User: I want to learn what makes a nanobody better against one target, the CENP-V/GFA domain-containing protein from Eukaryota. Here are the two starting sequences, with residues counted straight along each chain rather than by an antibody scheme.
Target: MTTSIPDTPTFIPPNNSLTHDGWSNEDEATATCFCGKVQIVFPLKSPGLANTFLCNCTDCRKVTASMFATNFTTRDSHTRFSRGEDHLTLFVQDQTTTTGKNMINGFCKTCGTLMYRKSEGFEGMKFLRVGTVDDFKLHDTVLKPQHEQFVGCRVGWWSGVDDAKKYEKMME
Starting nanobody: EVQLVESGGGLVQAGGSLRLSCVASGIDIEDAVIAWYRQPPGNERDWVATINVDGTSYADSVKGRFTVSRDNAKNTLYLQMNSLEPEDTATYYCWDFWNFIWGQGTLVTVSS

Modelled complex:
């Protein structure tokens, strides 16, 4: 298994997967599945990092097995697998997306961690999952959701994300 | 501040053509991911097309009739609509995926 830790990492987060080799610096960070077999290196800056958002829709609840999904969008040209791209199982869905095109869900086939979603209506990008990001400080800072989607689907015991722009649907 | 302004809508006979413009400010259209949506009267917004650096995608209902292009010097997106049908009647919006920003929309009416 090949590690992609850079020669001069700014931060190596403690115990955030079974392999313990996640990292971040000023430009990039890692997202690792629970068992450590799949790791993605993603950008922390524009134009590679596009947006951050939380989705309350029922598809997101089902696919994450949680009451909402927390996501961020990255450009494929600025995103790479340091390992385990061939260790993903893909779940393809249609008919529930705003574009009518397939949504592809990439799971680690060993531990089931959802590593990304990808829309065929919006090629060249991935929707990564905030919870897979190894540097937990980024969860509260760079990756804090700035947009909250499907607020009408939000579970009744939770009031949503403070300061996020609210949407009844994906973008309105 | 990011802004998108659509124009070029109007009344057109079935079978005709229109070209819509989406002028951007506050972002560089060359690097942006912009989508065209349309809202038929009394209905939800429907996805029409997306353009980004890696290419374009189209809804099945418009494929072969609509083309998205851009003019980076004018920071403008275009939607060329050919072989228009009454079902294409809608307010057309452009949407910036990066910032979740809509334009104000431009109305297209296709008469039979």
């Amino acid at each position: 298994m090949t590690t992609s830790i850079p020669d001069t990492p700014t931060f190596i987060p403690p115990n955030n997967s079974l392999t313990h080799d996640g990292w971040s610096n000023e430009d990039e960070a890692t997202a690792t599945c629970f068992c450590g077999k799949v790791q993605i290196v993603f950008p922390l800056k524009s134009p590679g990092l596009a947006n951050t958002f939380l989705c309350n829709c029922t598809d997101c609840r089902k696919v994450t097995a949680s009451m909402f999904a927390t996501n961020f969008t990255t450009r494929d040209s600025h995103t790479r697998f340091s390992r385990g791209e061939d260790h993903l199982t893909l779940f393809v869905q249609d008919q529930t997306t705003t574009t009518g095109k397939n949504m592809i869900n990439g799971f680690c086939k060993t531990c089931g961690t959802l590593m990304y979603r990808k829309s065929e209506g919006f090629e060249g990008m991935k929707f990564l999952r905030v919870g897979t990001v190894d540097d937990f400080k980024l969860h509260d800072t760079v990756l804090k959701p700035q947009h909250e989607q499907f607020v009408g689907c939000r579970v009744g015991w939770w009031s949503g994300v403070d300061d996020a722009k609210k949407y009844e649907k994906m973008m309105e | 501040e990011v802004q998108l302004v659509e124009s070029g809508g109007g009344l057109v006979q079935a079978g005709g053509s229109l070209r819509l413009s989406c002028v951007a400010s506050g972002i560089d259209i060359e690097d942006a991911v912009i989508a065209w949506y349309r809202q038929p009267p009394g209905n939800e917004r429907d996805w029409v097309a997306t353009i980004n650096v890696d290419g374009t995608s189209y809804a099945d209902s418009v494929k072969g009739r609509f083309t998205v292009s851009r003019d980076n010097a004018k920071n403008t997106l275009y939607l060329q609509m050919n072989s228009l049908e009454p079902e294409d009647t809608a307010t057309y919006y452009c949407w910036d995926f990066w910032n979740f920003i809509w334009g104000q929309g431009t109305l297209v009416t296709v008469s039979s």
What does the binding site look like?

Advisor: First, a caution: both the structures and the verdicts on binding here come from computer prediction, and no assay has tested any of them. In the modelled complex, the target offers a mixed surface. Its greasy part includes F122, M125, F127 and M171. Its charged part includes R75, K101 and K169, which are positive, and E120, E123 and E172, which are negative.

The nanobody's CDR3 makes much of the greasy contact. W95 meets F122 and M171, F97 sits among T73, F122, M125 and F127, W98 lies against A50, R75 and M125, and F100 reaches N51, H147, Q149 and Y167. CDR2 runs along the target's 120s loop, where T50 and N52 use their side chains to hydrogen-bond to the backbones of G121 and E123. Framework residues E44 and D60 form salt bridges with K169 and K101. Each step below changes the best design so far, which I'll call the incumbent.

User: Start with Y58I, in CDR2. Which is predicted to bind more strongly, the variant or the incumbent?

Advisor: Neither; the predictions rate them as equivalent, so the incumbent keeps Y58. In the incumbent, the backbone of Y58 hydrogen-bonds to the target's K101. With I58 that bond is gone and only a marginal approach to K101 remains. The tyrosine side chain has no steady contact of its own, which may be why replacing it costs so little.

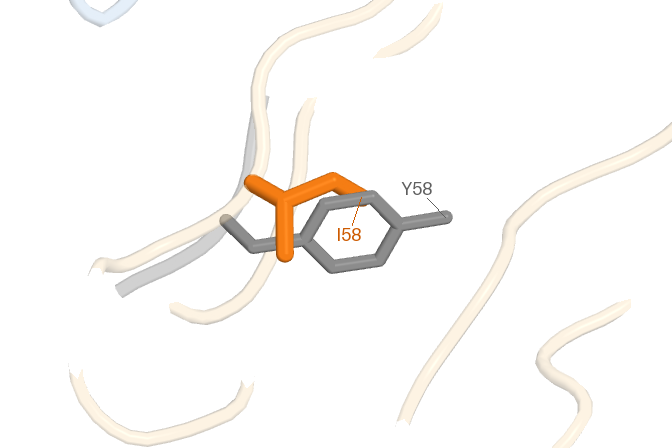
Close-up of Y58I, with the old side chain in gray and the new one in orange; no target residue (blue) is close enough to be drawn. Throughout, dashed lines are the polar contacts of just the one model drawn; the text follows the consensus of the predictions, so the two can differ.

User: Now a triple change in CDR3, F97L/W98N/F100M. What does it do to binding?

Advisor: It is predicted to leave binding about unchanged, and the incumbent stays as it was. L97 keeps its backbone hydrogen bond to N51 but touches only F122 of the four residues F97 packed against. N98 holds on to A50 and loses R75 and M125. M100 still meets H147, Q149 and Y167. Small new contacts appear elsewhere, from D31 to P47 and from V53 to R75. Because the three mutations came together, a gain from one could be hiding a loss from another.

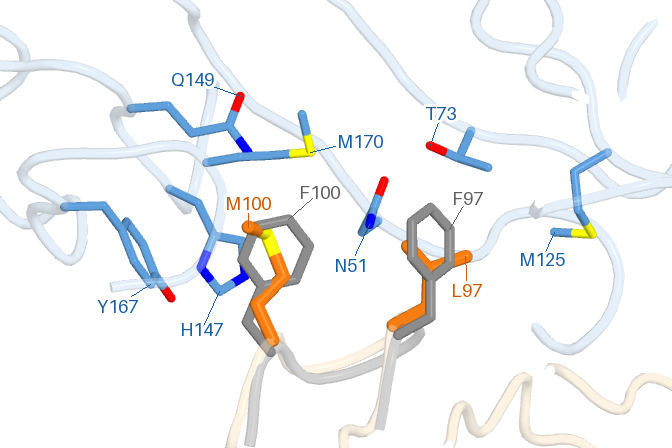
Close-up of F97L/W98N/F100M beside target residues N51, T73, M125, H147, Q149, Y167 and M170.

User: Next, G55I, at the tip of CDR2. Is the variant predicted to bind less well than the incumbent?

Advisor: No, better binding is predicted, and I55 becomes part of the incumbent. G55 has no side chain and no steady contact with the target. I55 packs against E123, presumably through the carbon part of that glutamate. The likely benefit is extra buried surface where there was none. Nearby, W47 picks up F122 while V33 lets go of it.

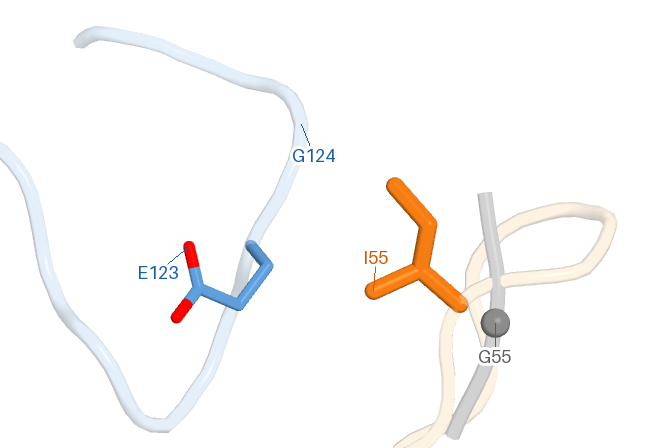
Close-up of G55I beside target residues E123 and G124.

User: Take F100R, back in CDR3. Does it compromise recognition of the target?

Advisor: Yes, recognition is predicted to be badly compromised, so F100 stays. In the incumbent, F100 packs on N51, H147 and Y167. With R100, the model no longer settles on a reliable way for the nanobody to dock, so there are no new contacts to read. A plausible reason is that a long, charged side chain is a poor substitute for an aromatic one packed among these residues.

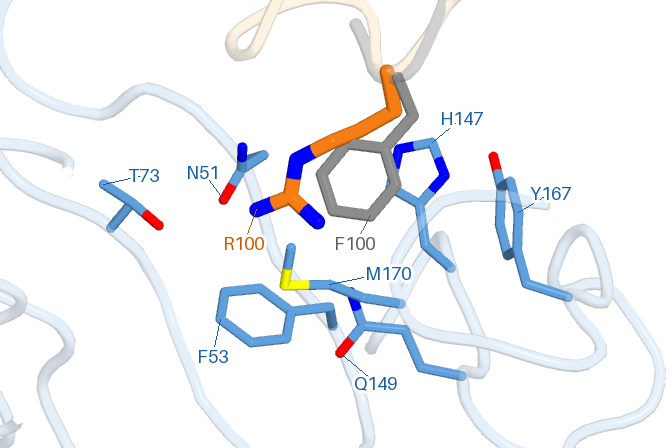
Close-up of F100R, laid onto the earlier design's pose, beside target residues N51, F53, T73, H147, Q149, Y167 and M170.

User: What about I55W, which puts a much larger side chain at the CDR2 tip? Which ranks higher, variant or incumbent?

Advisor: The incumbent, by a wide margin in the predictions, so I55 is kept. Isoleucine rests on E123, but with W55 the modelled complex loses any dependable arrangement. Tryptophan is also hydrophobic, so greasiness alone is unlikely to be the trouble. Its bulk is the more likely suspect.

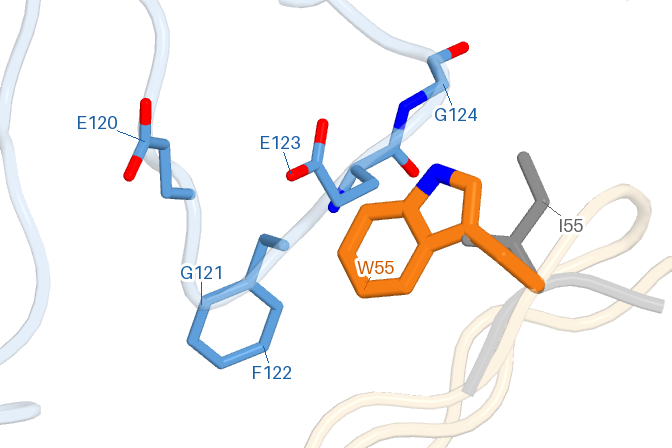
Close-up of I55W, laid onto the earlier design's pose, beside target residues E120, G121, F122, E123 and G124.

User: Here is another triple, V33P/N52D/V53S, spanning CDR1 and CDR2. What does it do to binding?

Advisor: It is predicted to impair binding, and none of the three is carried forward. P33 still packs on M125, as V33 did. D52 gains a salt bridge with R75, but gives up N52's hydrogen bond to the backbone of E123. S53, like V53, only grazes R75. Around them, I55 loses E123, W47 loses F122 and W98 loses M125. Those losses may outweigh the new salt bridge, but this step can't say which mutation is responsible.

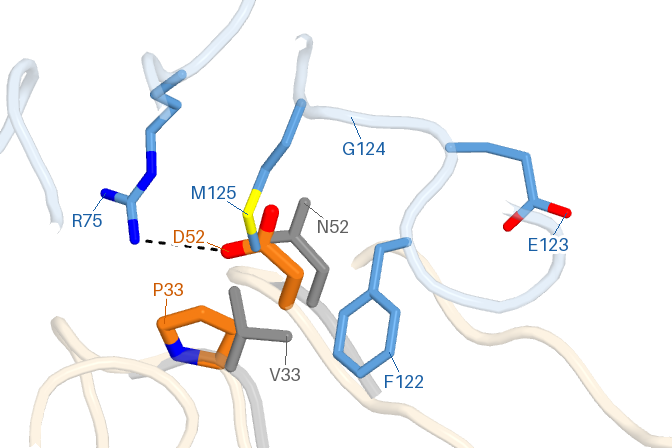
Close-up of V33P/N52D beside target residues R75, F122, E123, G124 and M125.

User: Now V53E alone, in CDR2. Would you expect the variant to bind less well?

Advisor: No, the predictions point to better binding, and E53 joins I55 in the incumbent. V53 hardly touches R75. E53 packs on that arginine, forms a salt bridge with it and hydrogen-bonds to S77. Opposite charges meeting is the natural explanation. The gain comes even though R45, in the framework, loses its salt bridge with the target's E172.

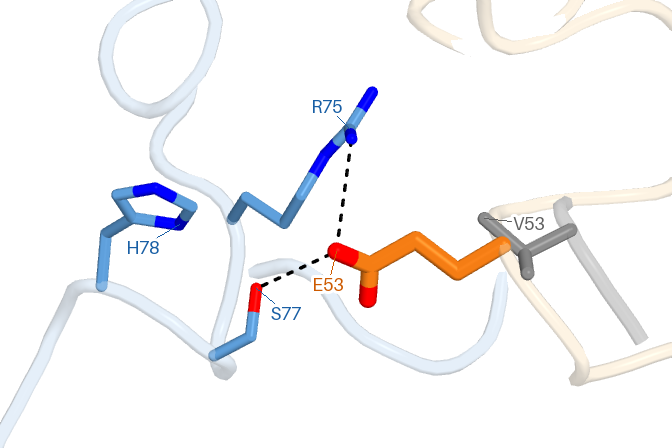
Close-up of V53E beside target residues R75, S77 and H78.

User: Try F97M, a single change in CDR3. Is recognition compromised?

Advisor: No, recognition is predicted to be essentially unaffected, and the incumbent keeps F97. M97 retains the backbone hydrogen bond to N51 and the packing on F122, M125 and F127, losing only T73. Methionine is also large and hydrophobic, which probably lets it stand in for phenylalanine here.

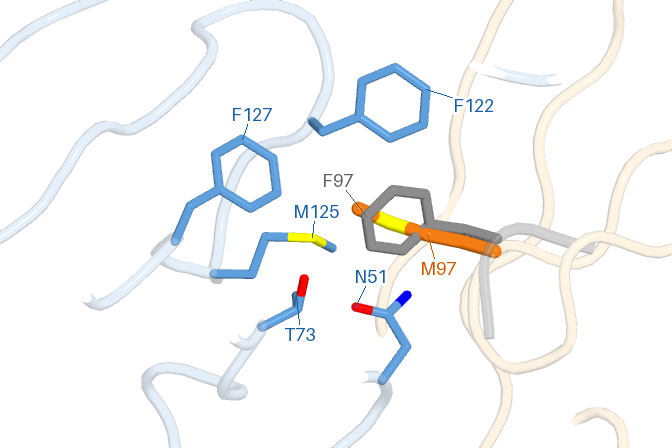
Close-up of F97M beside target residues N51, T73, F122, M125 and F127.

User: And F100M by itself? Which is predicted to be the stronger binder?

Advisor: The two are predicted to be about equal, so the incumbent keeps F100. F100 packs on H147, Q149 and Y167; M100 keeps H147 and Y167 but not Q149. Unlike the arginine tried here earlier, methionine is uncharged and hydrophobic, which fits its being tolerated.

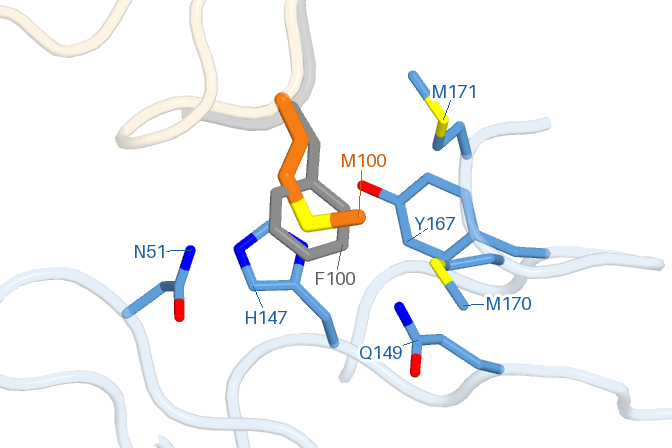
Close-up of F100M beside target residues N51, H147, Q149, Y167, M170 and M171.

User: Consider S57R, in CDR2, facing the target's acidic loop. What happens to binding?

Advisor: Binding is predicted to be severely impaired, so S57 stays. The contacts alone wouldn't tell you that. S57 packs on G121, and R57 keeps that contact while adding packing and a salt bridge with E123. Perhaps so large a side chain carries a cost in this spot, but the listed contacts don't show one. A new salt bridge is no guarantee of a better design.

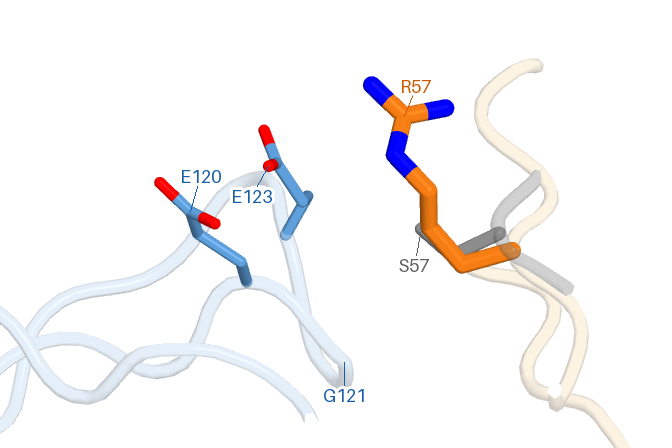
Close-up of S57R beside target residues E120, G121 and E123.

User: Then S57T, a much smaller change at the same position. Is it predicted to bind less well?

Advisor: No, comparable binding is predicted, and the incumbent is unchanged. T57 swaps the packing on G121 for a side-chain hydrogen bond to that residue's backbone, and it also packs on E123. Threonine is only slightly larger than serine and equally uncharged, so it is a mild substitution, and the added contacts bring no visible advantage.

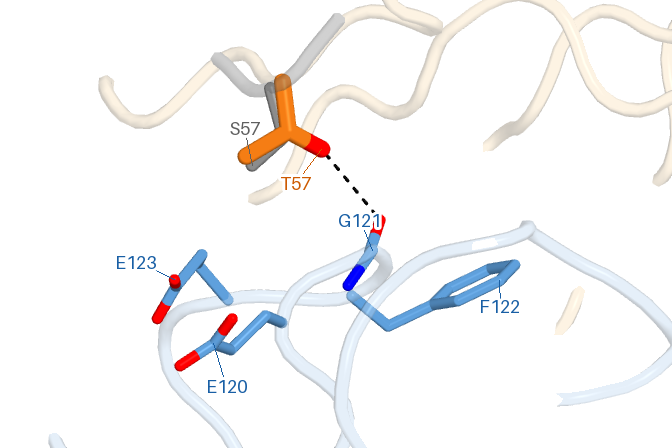
Close-up of S57T beside target residues E120, G121, F122 and E123.

User: Two residues along is A59H. Does that compromise recognition?

Advisor: No, the prediction is that recognition holds steady, with no reason to replace A59. The alanine only brushes K101, and H59 does little more, brushing T99 and K101. A larger side chain that finds no firm contact would be expected to change little.

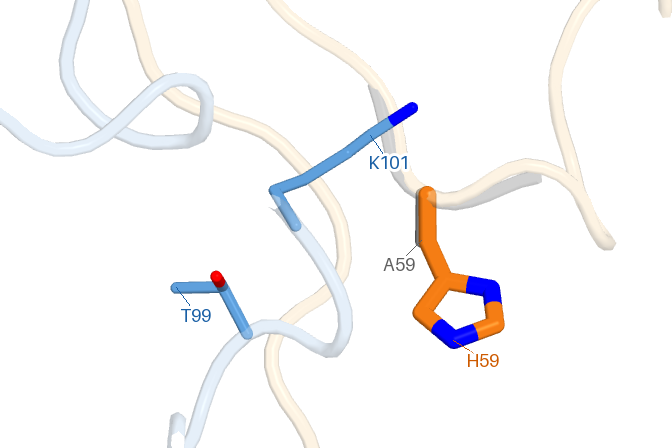
Close-up of A59H beside target residues T99 and K101.

User: How does I29V in CDR1 rank against the incumbent?

Advisor: Level with it, as far as the predictions can tell, so I29 stays. Neither side chain has a steady contact with the target, and the two are similar in size and equally greasy. Little at the interface seems to depend on this choice.

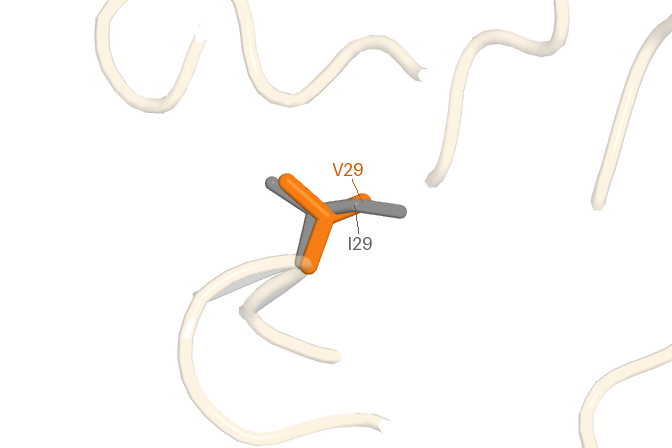
Close-up of I29V, with no target residue close enough to be drawn.

User: Now A32N/W98N/F100M, one mutation in CDR1 and two in CDR3. What does the set do?

Advisor: It is predicted to enhance binding, and all three mutations enter the incumbent. N32 barely reaches R75, just as A32 did. N98 keeps A50 but loses W98's packing on R75 and M125, and M100 keeps H147 and Y167 but loses Q149. Elsewhere, the backbone of E30 gains a hydrogen bond to R75, and F97 trades F122 for N51. The direct contacts shrink overall, so they don't explain the gain. F100M made no difference alone, which points towards A32N, W98N or the combination, without separating them.

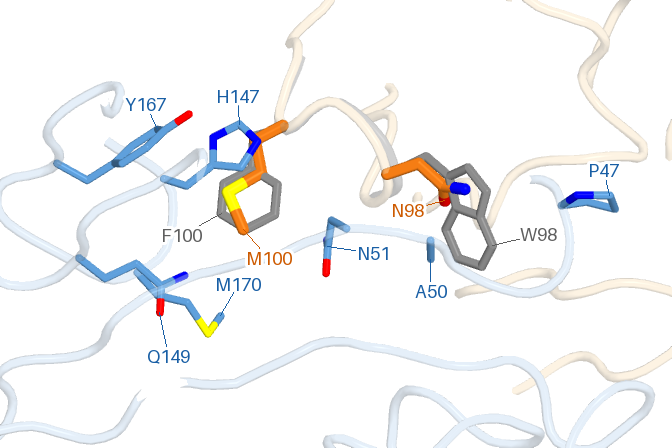
Close-up of W98N/F100M beside target residues P47, A50, N51, H147, Q149, Y167 and M170.

User: V33P was part of an earlier triple. On its own, is it predicted to bind less well than the incumbent?

Advisor: Yes, the predictions point to weaker binding, so V33 is retained. V33 packs on F122 and M125, while P33 keeps only M125. W47 also loses F122, though F97 regains it at the expense of N51, and Y37 gains a hydrogen bond to T98. Lost packing on F122 may contribute, but the contact changes are modest and leave the result only partly explained.

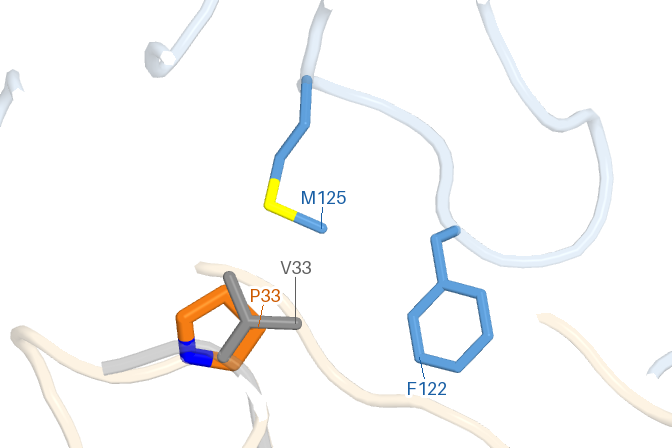
Close-up of V33P beside target residues F122 and M125.

User: Next is F97H, which keeps a ring but makes it more polar. Is recognition compromised?

Advisor: Yes, the model predicts poorer recognition, and F97 holds its place. H97 keeps the backbone hydrogen bond to N51 and the packing on M125 and F127, but loses its packing on N51 and T73. Y37 gains F122 in partial exchange. Since methionine was tolerated here, the likely problem is histidine's polarity in a greasy setting.

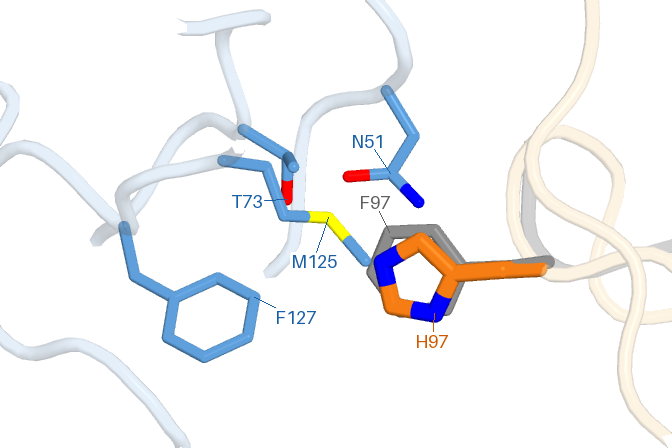
Close-up of F97H beside target residues N51, T73, M125 and F127.

User: Position 100 now holds methionine. If M100F restores the phenylalanine, which version is predicted to bind more strongly?

Advisor: Neither stands out; they are predicted to bind about equally, and M100 stays. F100 recovers packing on Q149 in addition to H147 and Y167, and N52 gains a hydrogen bond to R75. Those extras don't lift the ranking. As before, the two hydrophobic side chains look interchangeable.

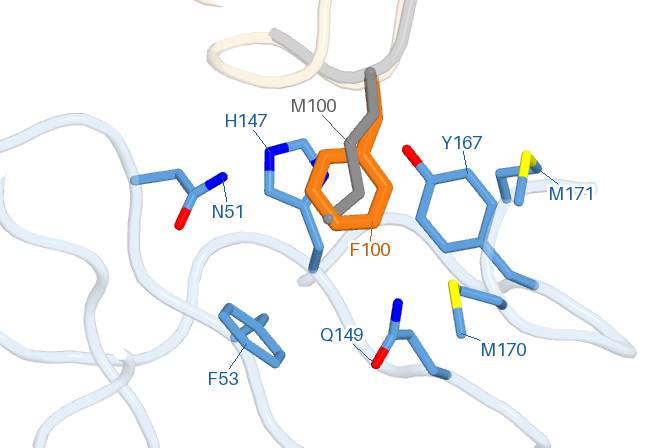
Close-up of M100F beside target residues N51, F53, H147, Q149, Y167, M170 and M171.

User: So which design comes out best overall?

Advisor: The one carrying A32N/V53E/G55I/W98N/F100M, which is predicted to bind far more strongly than the starting nanobody.
Final nanobody: EVQLVESGGGLVQAGGSLRLSCVASGIDIEDNVIAWYRQPPGNERDWVATINEDITSYADSVKGRFTVSRDNAKNTLYLQMNSLEPEDTATYYCWDFNNMIWGQGTLVTVSS

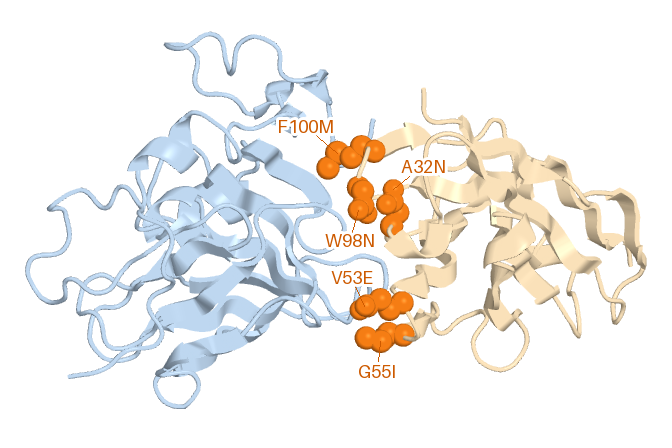
The whole final complex, with the target in pale blue, the binder in pale orange and the side chains that differ from the start as orange spheres.

User: What does this target want from a binder, then?

Advisor: The predictions favor a greasy core with well-placed charges around it. In CDR3, position 97 calls for a large hydrophobic side chain among N51, T73, M125 and F127: phenylalanine or methionine serves, histidine does worse. Position 100, against H147 and Y167, accepts phenylalanine or methionine but not arginine. W95, never varied, covers F122 and M171.

In CDR2, a negative charge at 53 pairs well with R75. Position 55 favors a mid-sized hydrophobic residue against E123; glycine leaves that contact unused, and tryptophan appears too big. Position 57 should stay small, as serine or threonine. T50 and N52, which bond to the 120s loop, and the salt bridges from E44 to K169 and D60 to K101 also look worth keeping, though none of these was tested alone.

In CDR1, valine at 33 is preferred to proline. Asparagines at 32 and 98 arrived together in a better design, so their separate worth is unknown. Positions 29, 58 and 59 tolerated the one change tried at each.

Above all, the predictions favor avoiding a charge in the greasy pocket and excess bulk beside the 120s loop. They also warn against judging a mutation by its contact count: S57R gained a salt bridge and still fared far worse.